Mutations in a nanobody modelled against a cupin domain-containing protein

The target is a cupin domain-containing protein from Actinomycetota.

Target sequence: MLIARTPQSNHAPQDWFTGDVWYEELIVAPEPFSLRMLSVHFAPGARSWWHTHPVEQVIHVTEGTALVQREGELVRAVAAGESVWFEPGVSHWHGAAPGTFMTHLAAQQADAAGETVAWLRPVTDAEYRAA

Starting nanobody, numbered sequentially rather than by an antibody scheme: QVQLQESGGGSVQAGGSLKLSCAASGRISSNPIYGWFRQAPGQDREFVATITSKGKTYYADSVKGRFTISRDNAKNTGYLQMNSLKPEDTAVYYCAASVPSSGSDPFGKKYWGQGTQVTVSS

Predicted starting complex, target first:
């Protein structure tokens, strides 16, 4: 059993996010396991790049309103208390709706090669506004 | 530590072609994702192209149909073939390589090259 009590808040890498984003690693499973849970905070208009996971990803919105988009589909809003499951290998992004901060939990695992995420490209302002 | 070295930049006339290379060296434990970005003076760095470890490609709309990203896994090298070059393609071009996360890095790492100048004159 592992208890994590006071996670450090960090700026998310600007290489993978647009706008102001912070995160805490709430828990990281010890080896040989790879389950990782984060709390991720987005300023209004902030969002991830388009990315994939080699294993599935779940996000759960705890505050504000998220925008999410699966490649080839329309942008959708996700309210606090709601969750999204993302398929392995499918390109997607998530971020805060305009005019609000958004916080979500993220749960994800690594594959056998240790990969958890593949970052593809930024989400343009035009793509973001098409919501 | 991964190091990236761009090459193949230079000056060409409009309508010309250049091929950029990005050689990755150091400790690379898997085939990285290669990306190309560019920055013109007074502009933000903009996305150009990405190629995944499995060869899937993505392009900015401004270069689609003119630029081709490719990779040679045996050489740990990414490439950007730029055809039908226009003056608005003038910029410093940066290679990026993304590698898997470690236990202390939940997002993985991105490494940047130093940039190579591409100048397209009319």
């Amino acid at each position: 059993m592992l208890i994590a009590r006071t996670p450090q808040s960090n700026h998310a890498p600007q290489d993978w996010f647009t706008g102001d984003v912070w995160y805490e690693e709430l828990i990281v499973a010890p080896e040989p396991f790879s389950l990782r849970m984060l709390s991720v905070h987005f300023a209004p208009g902030a969002r991830s790049w388009w990315h994939t996971h080699p294993v599935e990803q779940v996000i759960h919105v705890t505050e504000g309103t998220a925008l999410v988009q699966r490649e080839g589909e329309l942008v959708r809003a996700v309210a606090a208390g709601e969750s999204v499951w993302f398929e392995p290998g499918v390109s997607h992004w998530h971020g805060a709706a305009p005019g609000t901060f958004m916080t979500h939990l993220a749960a994800q695992q690594a594959d056998a090669a240790g990969e958890t995420v593949a970052w593809l490209r930024p989400v343009t302002d035009a793509e973001y506004r098409a919501a | 530590q991964v190091q990236l070295q761009e090459s193949g930049g230079g000056s060409v006339q409009a309508g010309g072609s250049l091929k950029l290379s990005c050689a990755a060296s150091g400790r690379i434990s898997s085939n990285p994702i290669y990306g190309w970005f560019r920055q013109a003076p007074g502009q933000d760095r903009e996305f150009v192209a990405t190629i995944t470890s499995k060869g899937k490609t993505y392009y900015a709309d401004s270069v689609k149909g003119r630029f081709t990203i490719s990779r040679d896994n045996a050489k740990n090298t990414g490439y950007l073939q730029m055809n039908s070059l226009k003056p608005e393609d003038t910029a410093v071009y940066y290679c990026a390589a993304s590698v898997p996360s470690s236990g202390s890095d939940p997002f993985g790492k991105k490494y940047w090259g130093q940039g190579t100048q591409v100048t397209v004159s009319s």

All structures and changes in binding described here come from computation, not from experiment.

Step 1 makes S98L in the nanobody's CDR3, and the variant is predicted to bind more tightly. Both serine and leucine rest against target W16, but the larger, nonpolar leucine probably suits the indole ring better. Nearby, binder F107 gains a backbone hydrogen bond to W16 and binder K110 a salt bridge with target D15, although some packing elsewhere is lost. This variant becomes the baseline.

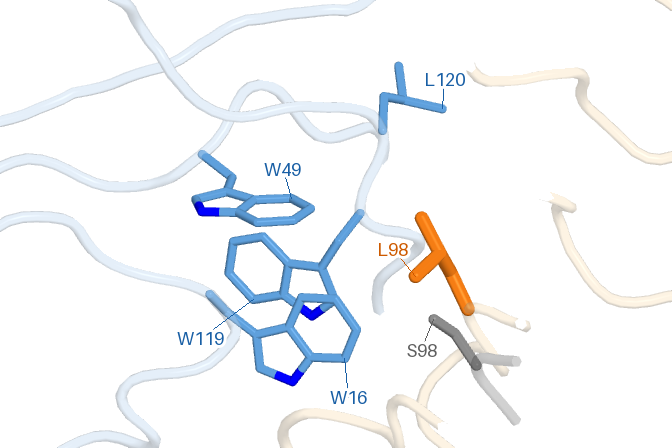
S98L beside target W16, W49, W119 and L120, with the old side chain in gray, the new one in orange and target residues in blue. Here and below, any dashes link polar atoms that lie close in one sampled model; the text counts only contacts that most of the models share.

Step 2 makes P100I, also in CDR3, and the modelled interaction gets much weaker. Isoleucine keeps the proline's contacts with target E115 and A118 and adds V117, but neighbouring binder S101 loses hydrogen bonds to target T116 and V117. The rigid proline may hold the loop in the shape those bonds require. The baseline is kept.

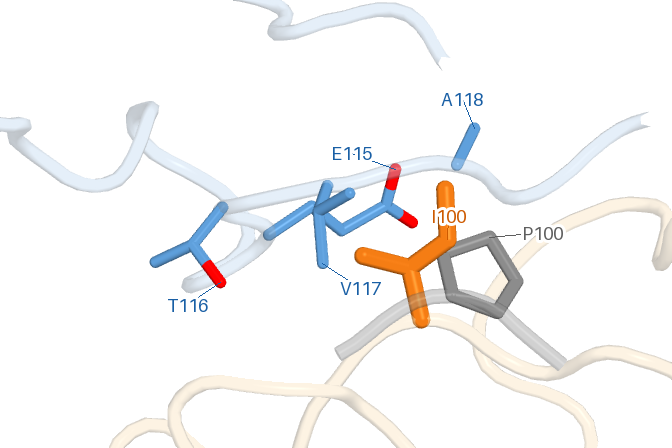
P100I with target E115, T116, V117 and A118.

In step 3, T52N/K56R/S102T is computed to be strongly unfavorable. In CDR2, position 52 still only grazes target L120, and arginine preserves the salt bridge from position 56 to target E71. In CDR3, T102 sits more closely against target G114, while binder S101 loses its hydrogen bond to the backbone of target T116. That disturbance may contribute, but no single mutation can be blamed, and none is retained.

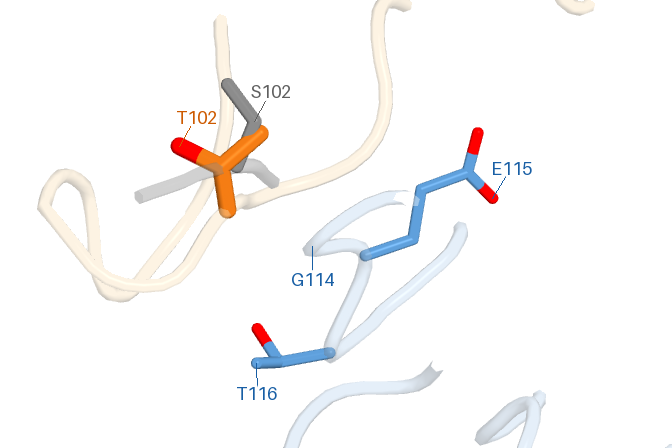
S102T with target G114, E115 and T116.

Step 4 makes S102D/G103P in CDR3, and predicted binding is essentially unchanged. Aspartate, like serine, hardly reaches target G114. Proline trades the glycine's backbone hydrogen bonds to target R36 and G114 for packing against G114. This part of the loop appears fairly tolerant, but the baseline stays as it is.

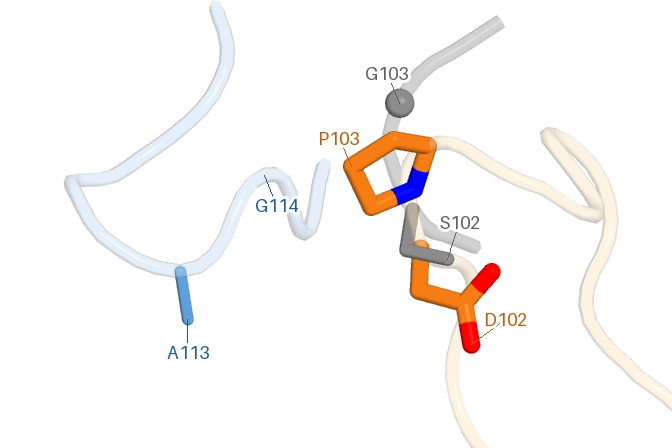
S102D/G103P with target A113 and G114.

Step 5 combines Y58H/P100N/P106V, which is predicted to bind far worse and is dropped. In the baseline, Y58 of CDR2 lies against target E71, L120 and R121, binder P100 against target E115 and A118, and binder P106 against target R36. The variant cannot be placed reliably on the target, so its contacts are unknown. Removing both prolines plausibly loosens CDR3.

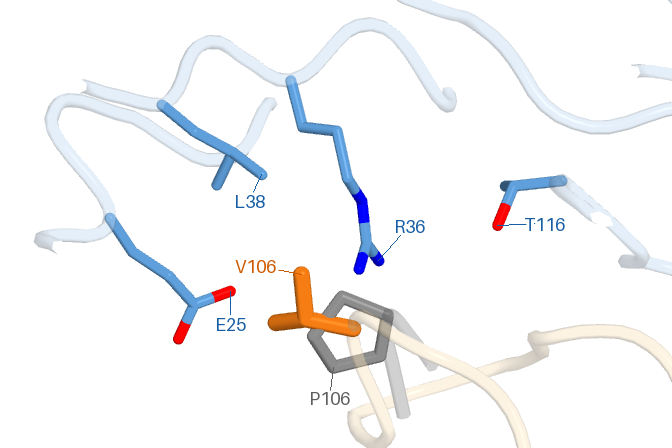
P106V with target E25, R36, L38 and T116.

With T50W/P100L/K109T in step 6, the modelled interaction becomes much weaker. The mutations remove the CDR2 threonine that hydrogen-bonds to the backbone of target L120, the proline beside target E115, and a CDR3 lysine that skims target W16. No dependable complex emerges. Losing the proline could suffice, as in step 2, though a bulky tryptophan may also interfere. The baseline stands.

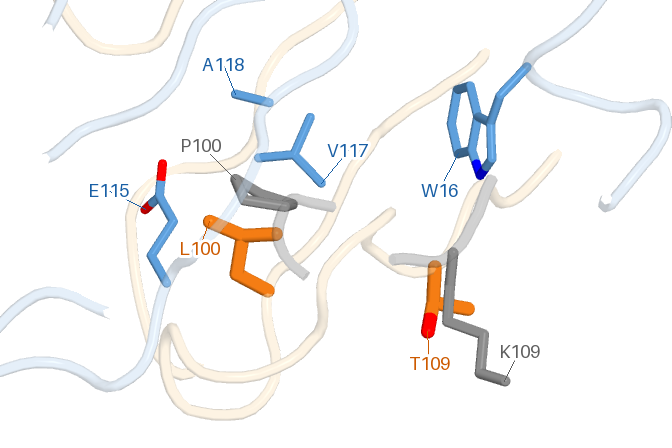
P100L/K109T, with the variant laid onto the baseline's pose, near target W16, E115, V117 and A118.

Step 7 makes S101A/K110E in CDR3, and this variant is predicted to bind much more weakly. Its placement is uncertain, but the baseline shows what is at stake. Binder S101 hydrogen-bonds to target T116 and V117, while binder K110 forms a salt bridge with target D15 and lies along W16 and W49. Alanine lacks the hydroxyl, and glutamate would probably repel D15. Neither is kept.

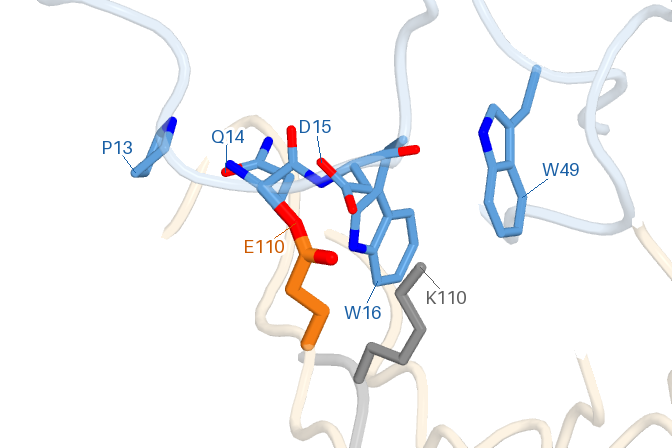
K110E with target D15, W16 and W49 and their neighbours.

Step 8 tests S101R alone, which is computed to be highly unfavorable. The serine's hydrogen bonds to target T116 and V117 disappear, including the one between backbones, and arginine makes only glancing contact with target G114, E115 and T116. A long side chain seems to keep the two main chains apart. Serine remains in the baseline.

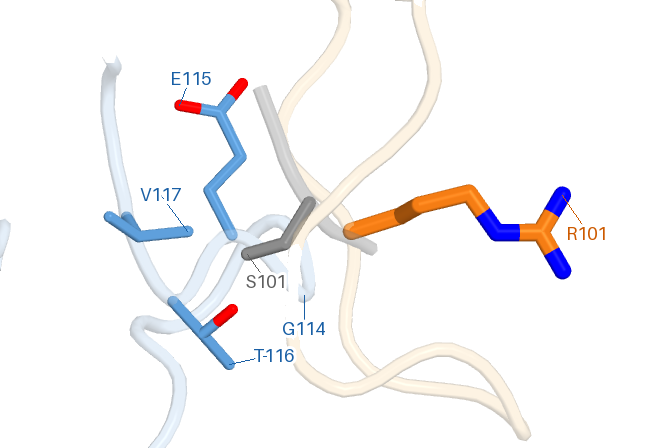
S101R with target G114, E115, T116 and V117.

Step 9 makes Y58N in CDR2, and the nanobody is predicted to bind far worse. Tyrosine spans target E71, L120 and R121, whereas asparagine reaches only R121. New contacts from binder K56 to target S91 and binder F107 to target W119 do not compensate. The broad aromatic ring is probably what covers this patch, and the baseline keeps it.

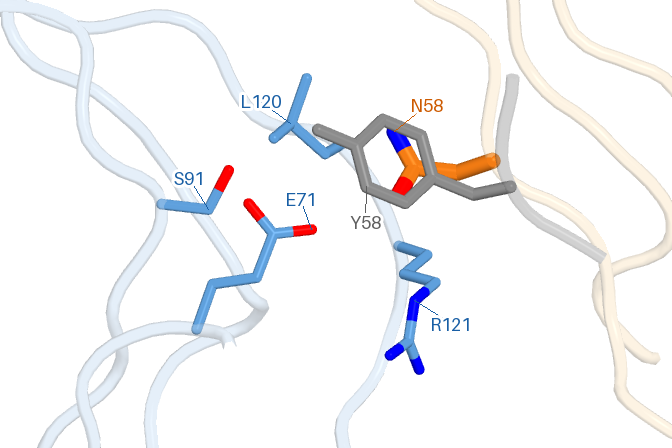
Y58N with target E71, S91, L120 and R121.

In step 10, S101M makes the modelled interaction much weaker. Methionine manages a backbone hydrogen bond to target T116, but loses the serine's side-chain bonds and its pairing with target V117. Since a neutral long side chain fares like arginine, size is a likelier cause than charge. The mutation is discarded.

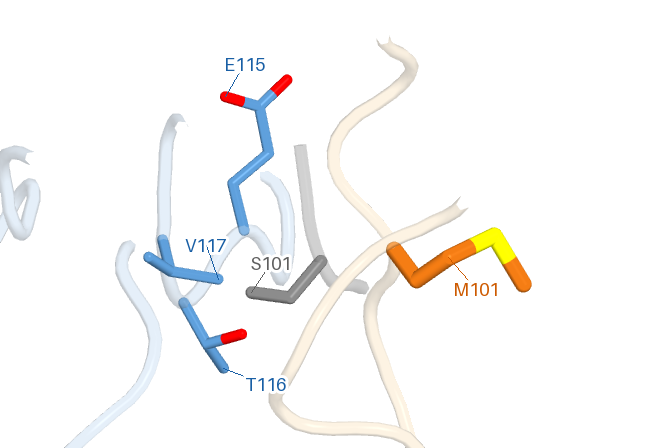
S101M with target E115, T116 and V117.

Step 11 combines Y58I/G108F/K109G and is computed to be very unfavorable. Binder G108 and K109 have only marginal contact with target W16 in the baseline, and the variant gives no trustworthy arrangement to compare. Loss of the Y58 ring is a plausible cause given step 9, although moving a glycine could also reshape CDR3. The baseline is unchanged.

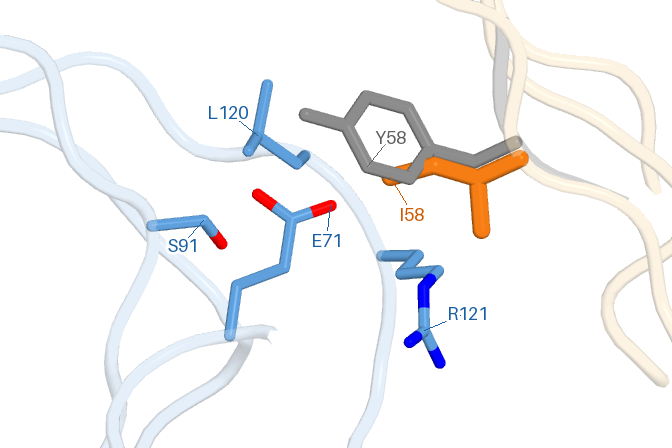
Y58I, with the variant laid onto the baseline's pose, near target E71, S91, L120 and R121.

Step 12 makes N31R/G103R, and the variant is predicted to bind better. Position 31 in CDR1 has no persistent target contact before or after. Binder R103 gives up the glycine's backbone hydrogen bonds and brushes target E31, P32, D111 and G114, while binder F107 loses its packing against target W16. These contacts do not explain the gain, though added positive charge may complement the nearby acidic residues. Both mutations enter the baseline.

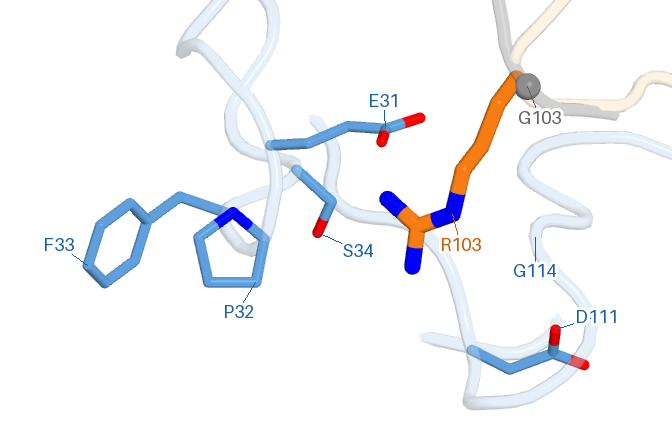
G103R with target E31, P32, F33, S34, D111 and G114.

In step 13, T52L/L98V is predicted to bind more weakly. Binder L52 settles against target A118 and L120, and the shorter V98 still meets target W16. New polar contacts appear, including a salt bridge from binder K54 to target D111, but binder K56 loses its bridge to target E71, and binder F47 and P100 lose some packing. The nanobody may shift slightly, through either mutation. Neither is carried forward.

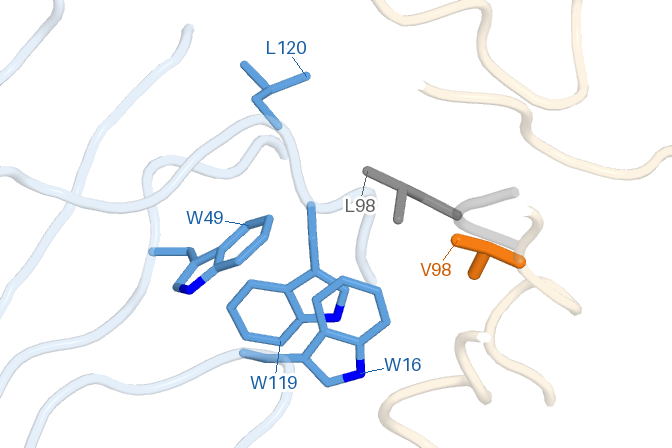
L98V with target W16, W49, W119 and L120.

Step 14 makes R31S/Y58G/K110H, and the modelled interaction gets far weaker. The variant has no well-defined position on the target. It lacks both the ring that covers target E71 and L120 and the lysine that pairs with target D15, for which a shorter, mostly neutral histidine is probably a poor substitute. The effects cannot be separated, and the baseline is retained.

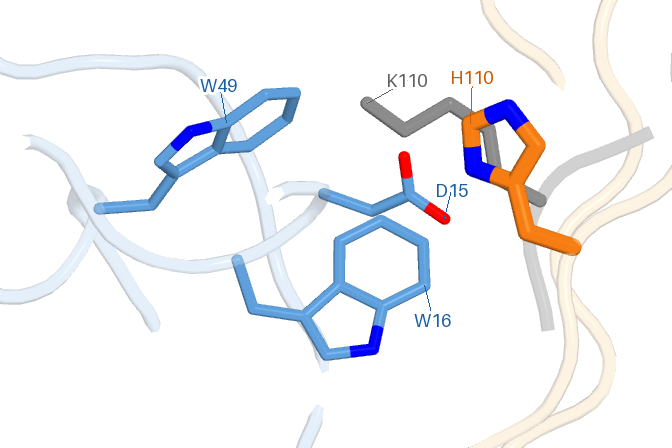
K110H with target D15, W16 and W49.

Step 15 combines I33V/K54G/S101G, which is computed to be favorable. Position 33 in CDR1 stays at the fringe of target W119 and L120, and position 54 in CDR2 has no lasting contact either way. G101 lacks the serine hydroxyl but pairs its backbone with those of target T116 and V117. Binder S102 and R103 gain backbone hydrogen bonds to target T116 and R36, respectively, and binder Y58 gains a hydrogen bond to target E71. Glycine may let the loop fit more closely, although its effect is not isolated. All three mutations join the baseline.

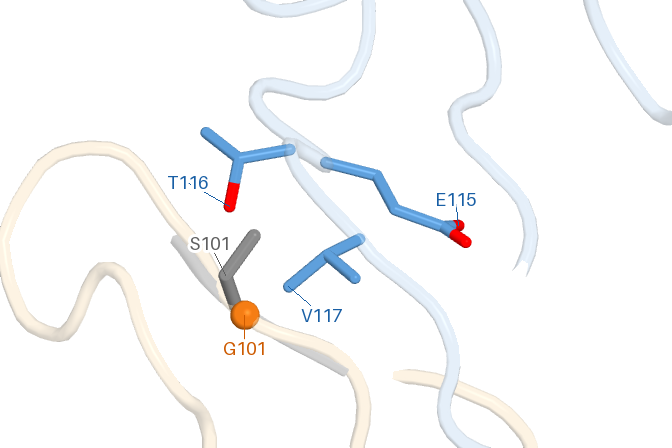
S101G with target E115, T116 and V117.

Step 16 makes K109R, which leaves predicted binding about the same. Both side chains are positive and only skim target W16, consistent with a peripheral position. The baseline keeps lysine.

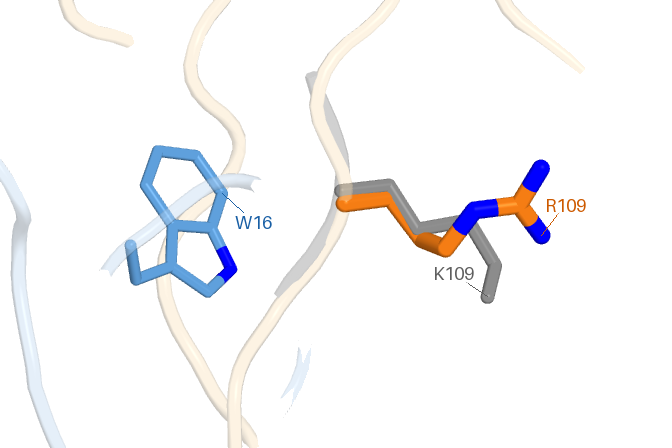
K109R with target W16.

In step 17, G101T is predicted to bind much more weakly. Threonine forms hydrogen bonds like those of the earlier serine and also presses against target V117, so its own contacts do not explain the loss. However, binder S102 loses its bond to target T116, and binder Y58 loses contact with target E71. A branched side chain may strain the loop and shift the wider interface. Glycine stays.

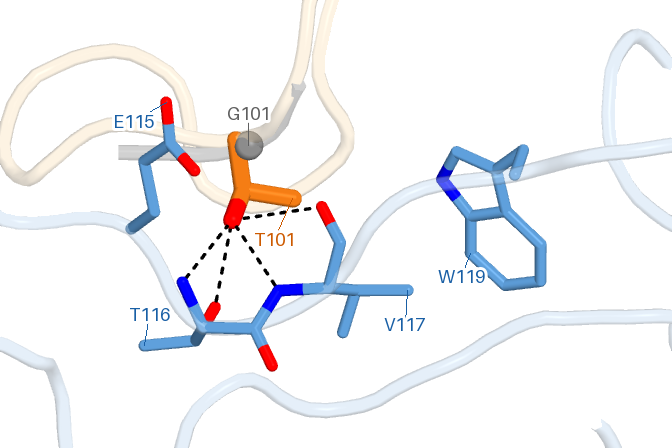
G101T with target E115, T116, V117 and W119.

Step 18 makes T50V/F107M and is computed to be roughly neutral. Valine exchanges a hydrogen bond to the backbone of target L120 for nonpolar contact with that residue. Methionine keeps the backbone bonds to target W16 and W119 and the contacts with P13 and Y23, but loses the phenylalanine's packing against W16 and F17. The mutations may each be tolerated or may offset one another, and neither is adopted.

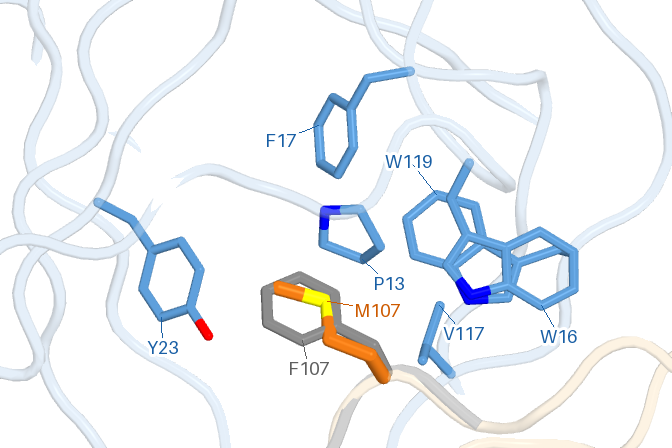
F107M with target P13, W16, F17, Y23, V117 and W119.

The best design overall is the baseline from step 15, N31R/I33V/K54G/S98L/S101G/G103R, which is predicted to bind far more tightly than the starting nanobody and has a confidently modelled interface.

Final sequence: QVQLQESGGGSVQAGGSLKLSCAASGRISSRPVYGWFRQAPGQDREFVATITSGGKTYYADSVKGRFTISRDNAKNTGYLQMNSLKPEDTAVYYCAALVPGSRSDPFGKKYWGQGTQVTVSS

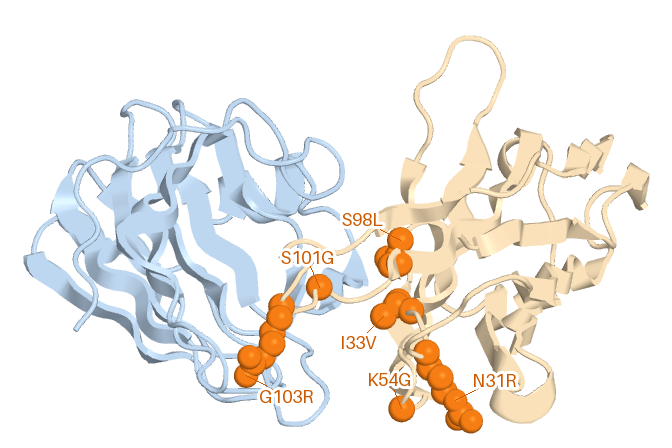
The whole final complex, with the target in pale blue, the binder in pale orange and the side chains that differ from the start as orange spheres.

The predictions favor a binder whose CDR3 backbone runs closely along target G114 to V117, with proline at position 100 and glycine, or otherwise serine, at 101. Around target W16 they favor leucine at 98, a large hydrophobic side chain at 107 that also reaches target P13 and Y23, and probably lysine at 110 beside target D15. Outside CDR3, binder Y58 covers target E71, L120 and R121, supported by a positive residue at 56. The framework residues F37 and F47, never varied here, meet target W49 and the R121 to P122 segment, respectively. Arginines at 31 and 103 are favorable as a pair.

The clearest changes to avoid are long or branched side chains at binder position 101, replacement of P100 and loss of the Y58 ring. Replacing K110 also looks risky, though it is tested only alongside other mutations. At positions 100 and 101, extra side-chain packing that comes at the expense of neighbouring hydrogen bonds is predicted to weaken binding.